Target, CdiI from Gammaproteobacteria: MSSQPTLEEWNFQVLMLIQALVGAISANFRMIALLWDGDEWVLRFYLEESNEEDVEEIEDVVCQYTAYQGSSLRCRSELIVGRERLPGLSEVGRVVYRRRESFDI

Starting design, an 83-residue minibinder: SNRQIIRASPKLGKMFDALDRILDYTDGFSDSEVDLVRQFIPIAKLVIQDAQEKGLEVELVLVAGNKTFTISFDKDGLTIIID

The site on CdiI combines a helical face (N11, L15, I18, Q19), the loop after it (V22 to A27) and a strand (R94 to R99) flanked by loop residues L89 and R100. The binder lays its second helix along the helical face and its second strand beside the target's strand. Every structure and every verdict on binding here is computed, not measured.

## Variant 1: V58K

With V58K, affinity for the target will probably fall below that of the starting design. The binder's valine rests against target Y97, whereas the lysine variant cannot be docked reliably. A long, charged side chain likely sits poorly beside that aromatic ring.

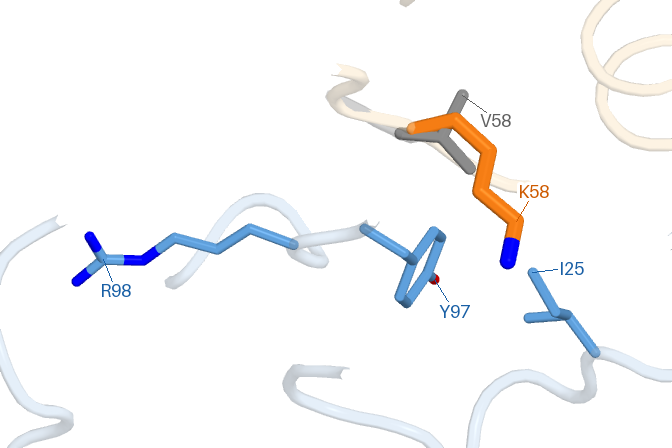
V58K laid onto the starting pose near target I25, Y97 and R98, with the old side chain gray, the new one orange and target residues blue. The close-ups each come from a single predicted structure, whose polar contacts are dashed; the description keeps to bonds found in a majority of the models.

## Variant 2: L56S

If the binder takes on L56S, its engagement will likely be impaired. This loop leucine covers target S26 and A27, and with serine no dependable binding mode emerges. Serine is probably too small and polar to supply the same cover.

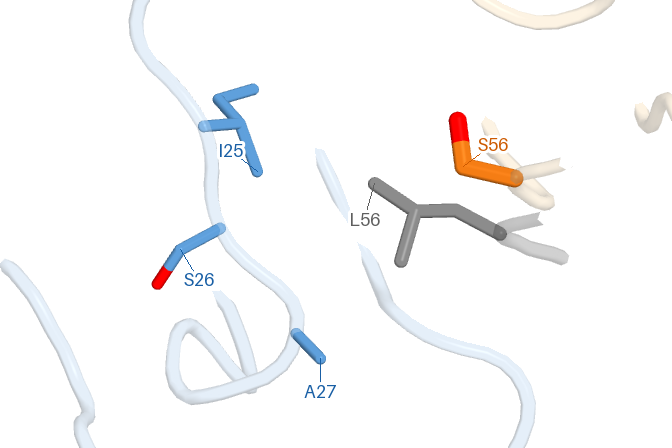
L56S beside target I25, S26 and A27.

## Variant 3: E59Y

E59Y leaves the design a weaker binder in the prediction. The strand glutamate lies against target R98 and pairs with it backbone to backbone. The tyrosine variant's placement is uncertain, so a poor fit of the bulky ring is only a guess.

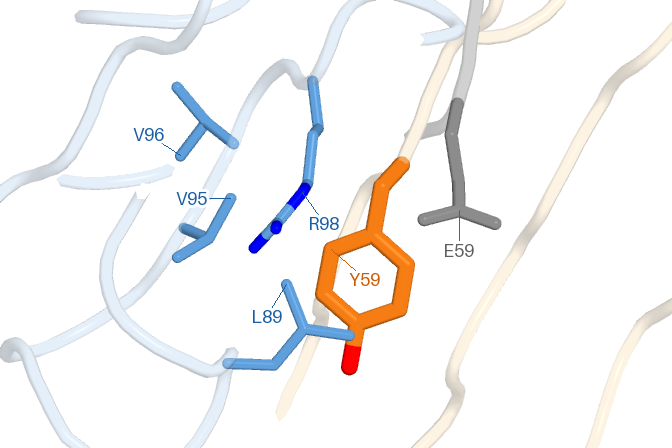
E59Y with target L89, V95, V96 and R98.

## Variant 4: F40R

F40R pushes predicted binding downward. Phenylalanine on the binder's helix meets target I18, while the arginine variant finds no convincing position. The likely cost is forcing a charge into a nonpolar contact. The starting design remains the current lead.

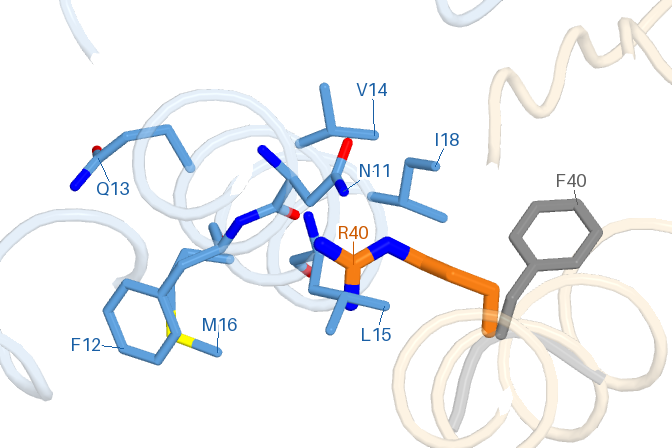
F40R laid onto the starting pose, near target N11, V14, L15 and I18.

## Variant 5: V61F

With V61F, affinity will probably increase greatly. Valine on the binder's strand reaches only target L89. Phenylalanine keeps that contact, extends over target V95, V96, Y97 and R98, and gains a backbone hydrogen bond with V96. Binder I43 also picks up target L15. The ring appears to fill spare room and help the two strands pair. This variant becomes the current lead.

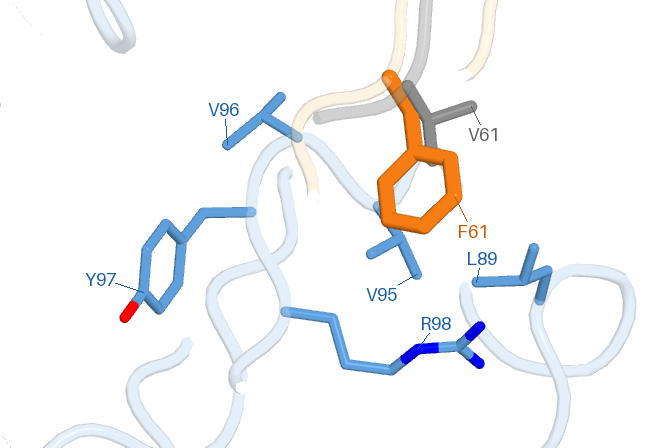
V61F with target L89 and V95 to R98.

## Variant 6: I43V

If the current lead takes on I43V, its engagement will likely be preserved. The shorter helix residue still meets target I18 and Q19 but gives up L15, and binder F61 loses target Y97. Those contacts seem dispensable here. The mutation is not kept.

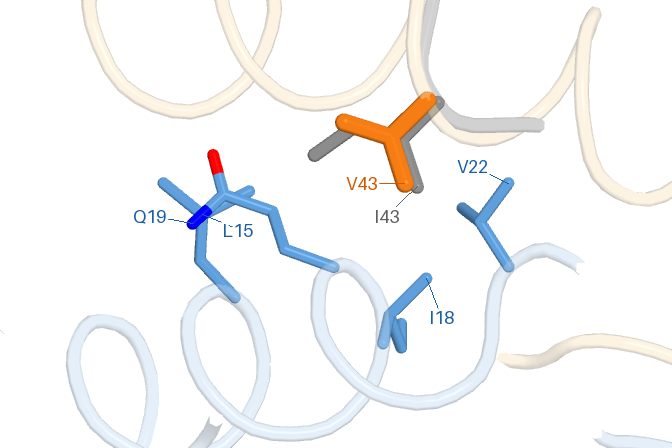
I43V among target L15, I18, Q19 and V22.

## Variant 7: S32T

S32T is expected to leave the design about as good a binder as before. Serine on the binder's helix only grazes target E8, whereas threonine rests against it and forms a hydrogen bond. Competition from water may cancel the benefit. The current lead stands.

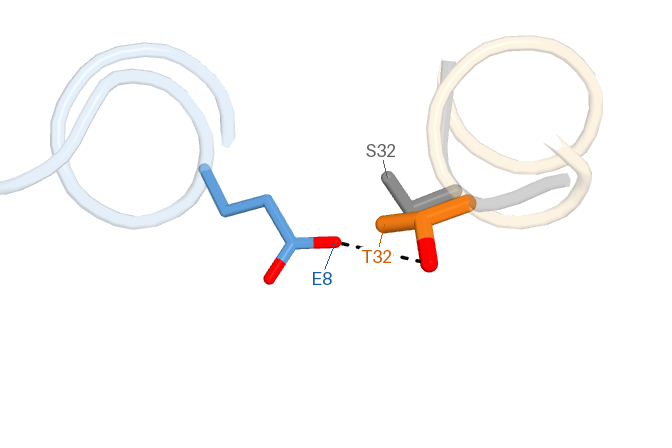
S32T beside target E8.

## Variant 8: L60R

L60R pushes modelled binding sharply downward. The strand leucine sits against target Y97, and with arginine no trustworthy complex forms. As at binder position 58, a long, charged side chain seems unsuited to the surface around this tyrosine.

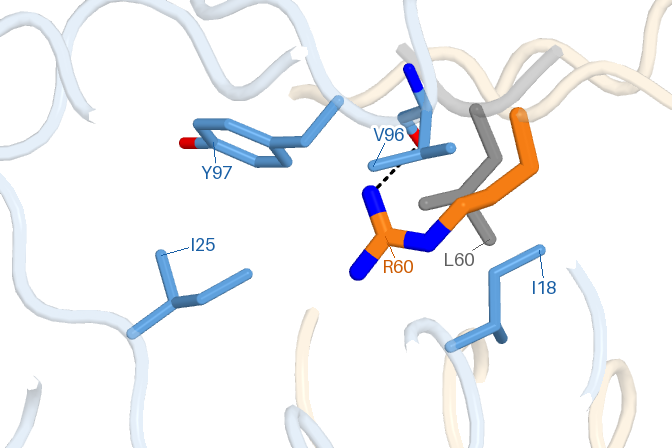
L60R with target I18, I25, V96 and Y97.

## Variant 9: Q39V

With Q39V, affinity will probably decrease. Either side chain at this helix position touches target L15, but binder I43 loses target L15 and binder F61 loses target Y97. The same losses carry no clear penalty in I43V, so the contacts do not explain the drop.

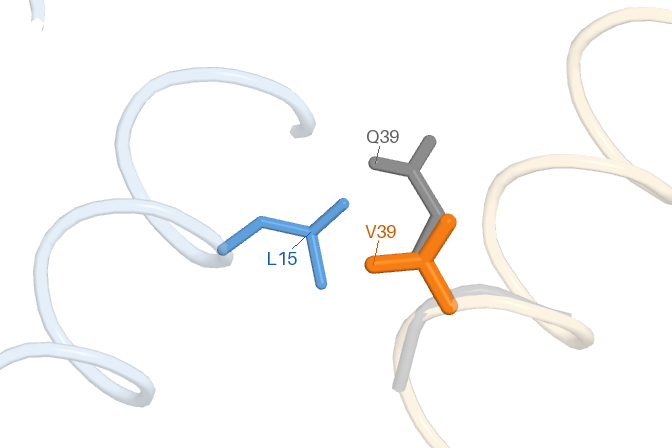
Q39V beside target L15.

## Variant 10: S32N

If the binder takes on S32N, its engagement will likely hold steady. Asparagine turns serine's faint contact with target E8 into a hydrogen bond, while binder F61 slips off target Y97. As with threonine, bonding to this glutamate appears to add little, and serine stays.

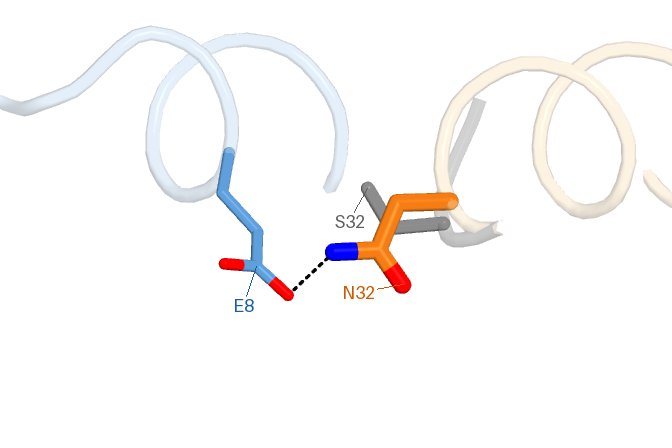
S32N beside target E8.

## Variant 11: I43P

I43P makes the design a stronger binder in the prediction. Proline retains target I18 and Q19 but releases L15, and binder F61 loses target Y97. In exchange, binder F40 reaches target L15 and binder L60 reaches target I18.

Proline lacks a backbone NH and often bends or destabilizes a helix. Since shortening to valine makes little difference, proline may act by adjusting the helix so that other side chains seat better. The current lead now carries V61F and I43P.

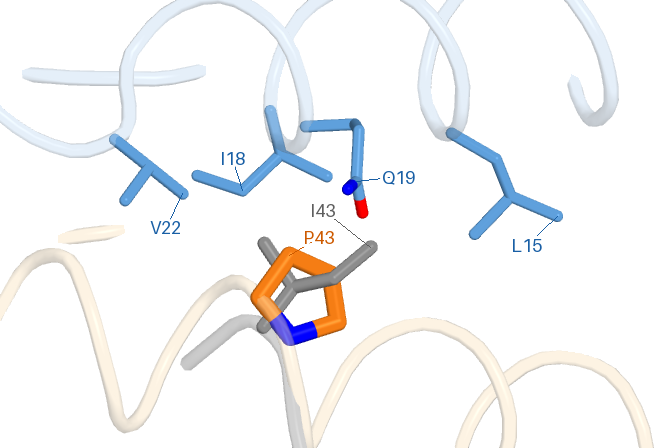
I43P among target L15, I18, Q19 and V22.

## Variant 12: L60F

L60F drives computed binding far downward. Leucine nestles against target I18 and Y97, but phenylalanine only skims those residues and V96. Binder V47 gains target I18, while binder F40 loses target L15. Together with L60R, this suggests that the position needs leucine's size and shape as well as its nonpolar character.

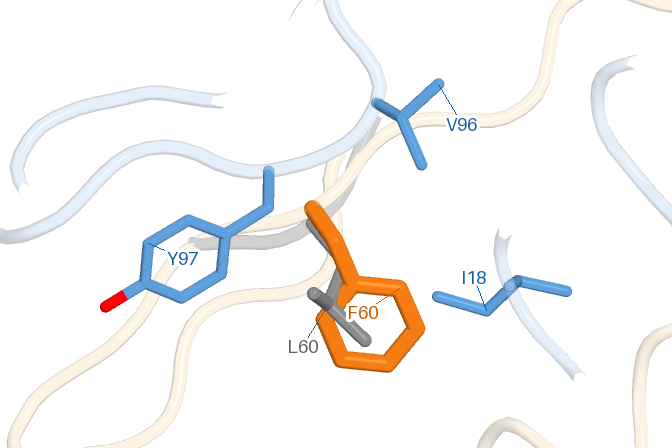
L60F with target I18, V96 and Y97.

## Variant 13: L36F

With L36F, affinity will probably increase. Phenylalanine on the binder's helix keeps leucine's contacts with target N11 and L15 and adds V14. Binder S32 also gains a hydrogen bond to target E8. Given the neutral variants at position 32, broader nonpolar coverage is the likelier cause. L36F joins the current lead.

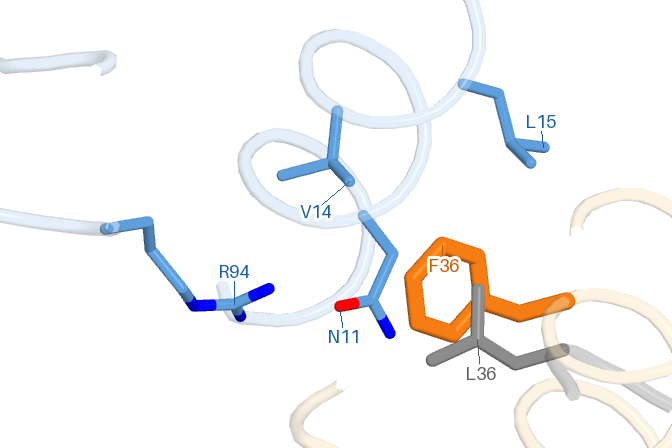
L36F with target N11, V14, L15 and R94.

## Variant 14: E59Q

If the binder takes on E59Q, its engagement will likely be unchanged. In the current lead, glutamate lies against target R98 and R100 and forms a salt bridge with R98. Glutamine keeps only the backbone hydrogen bond to R98, while binder E57 gains a salt bridge to target R100 that may compensate. The mutation is not kept.

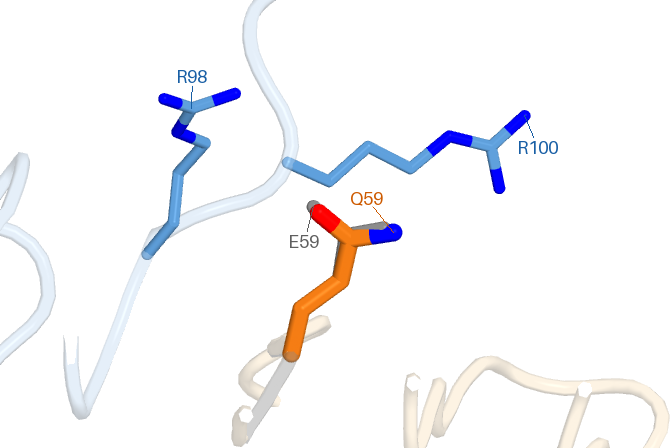
E59Q beside target R98 and R100.

## Variant 15: E59D

E59D leaves a binder of about equal predicted strength. The shorter aspartate gives up glutamate's close packing but keeps the backbone bond to target R98 and forms salt bridges with both R98 and R100. Backbone pairing, shared by glutamate, glutamine and aspartate, may matter more than charge here. Glutamate stays.

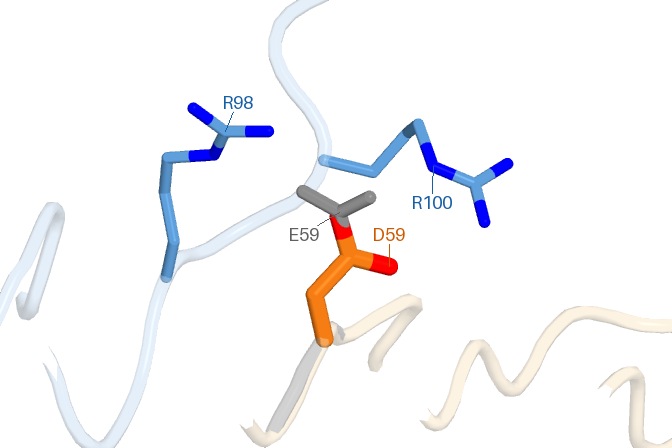
E59D beside target R98 and R100.

## Variant 16: V58T

V58T moves predicted binding essentially nowhere. Threonine preserves valine's contact with target Y97 and adds a hydrogen bond to the backbone of target R98. Unlike lysine, it has valine's compact, branched shape, which probably explains the tolerance. The current lead is unchanged.

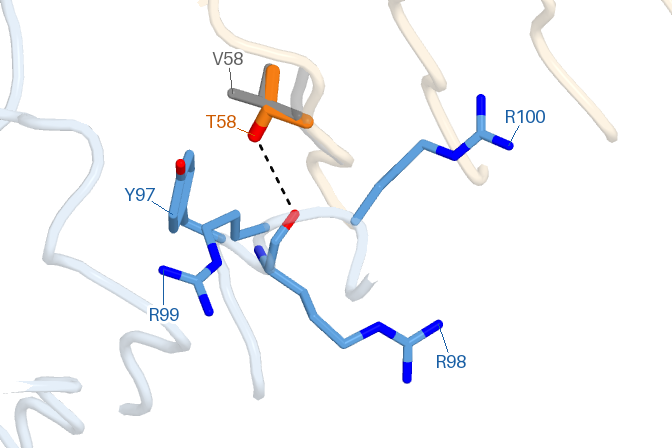
V58T with target Y97, R98, R99 and R100.

## Variant 17: V47W

With V47W, affinity will probably decrease. Valine on the binder's helix touches target L21 and V22. Tryptophan adds target I18, I25 and Y97, plus a hydrogen bond to the I18 backbone, and binder F61 gains side contact with target V96. However, binder F40 loses target V14 and binder L60 loses target I18. The large ring may win its contacts by displacing well-seated neighbors.

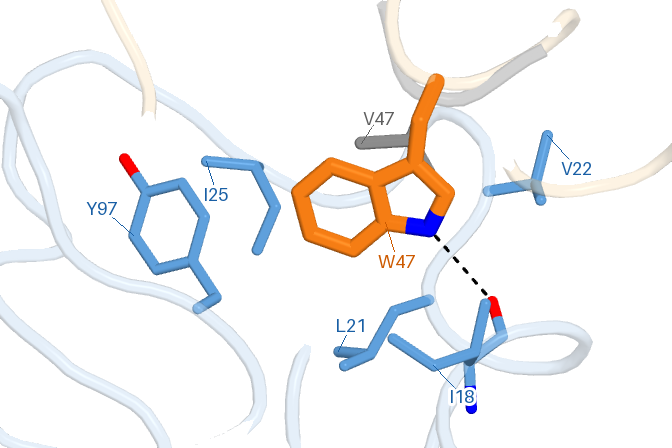
V47W among target I18, L21, V22, I25 and Y97.

## The final lead

The best design is variant 13, which carries L36F, I43P and V61F. Its interface is modelled with confidence, and it is predicted to bind far better than the starting design.

Final sequence: SNRQIIRASPKLGKMFDALDRILDYTDGFSDSEVDFVRQFIPPAKLVIQDAQEKGLEVELFLVAGNKTFTISFDKDGLTIIID

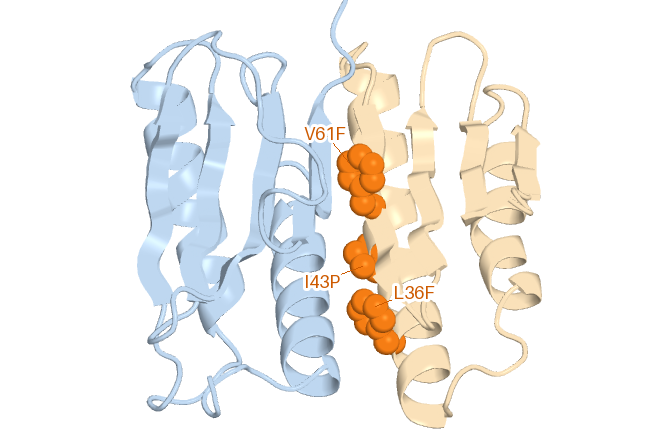
The whole final complex, with the target pale blue, the binder pale orange and the side chains of L36F, I43P and V61F as orange spheres.

## What CdiI wants from a binder

The predictions favor a largely nonpolar binder helix against target V14, L15, I18, L21 and V22, together with a binder strand and loop whose backbone pairs with target V96, R98 and R100. Phenylalanine at binder position 61 brings the largest predicted gain. Phenylalanine also suits positions 36 and 40, and proline is preferred at 43, though that may be particular to this fold.

Elsewhere on the binder, the predictions favor leucine at 56 and 60, valine at 47, valine or threonine at 58, and glutamine over valine at 39. Position 59, facing the target's arginines, accepts glutamate, aspartate or glutamine. Extra hydrogen bonds from 32 or 58 bring no clear gain.

They disfavor long, positively charged side chains at 40, 58 and 60, serine at 56, and bulky rings at 47, 59 and 60, with position 60 the least forgiving. A larger side chain appears to help only where it reaches more of the target without unseating its neighbors.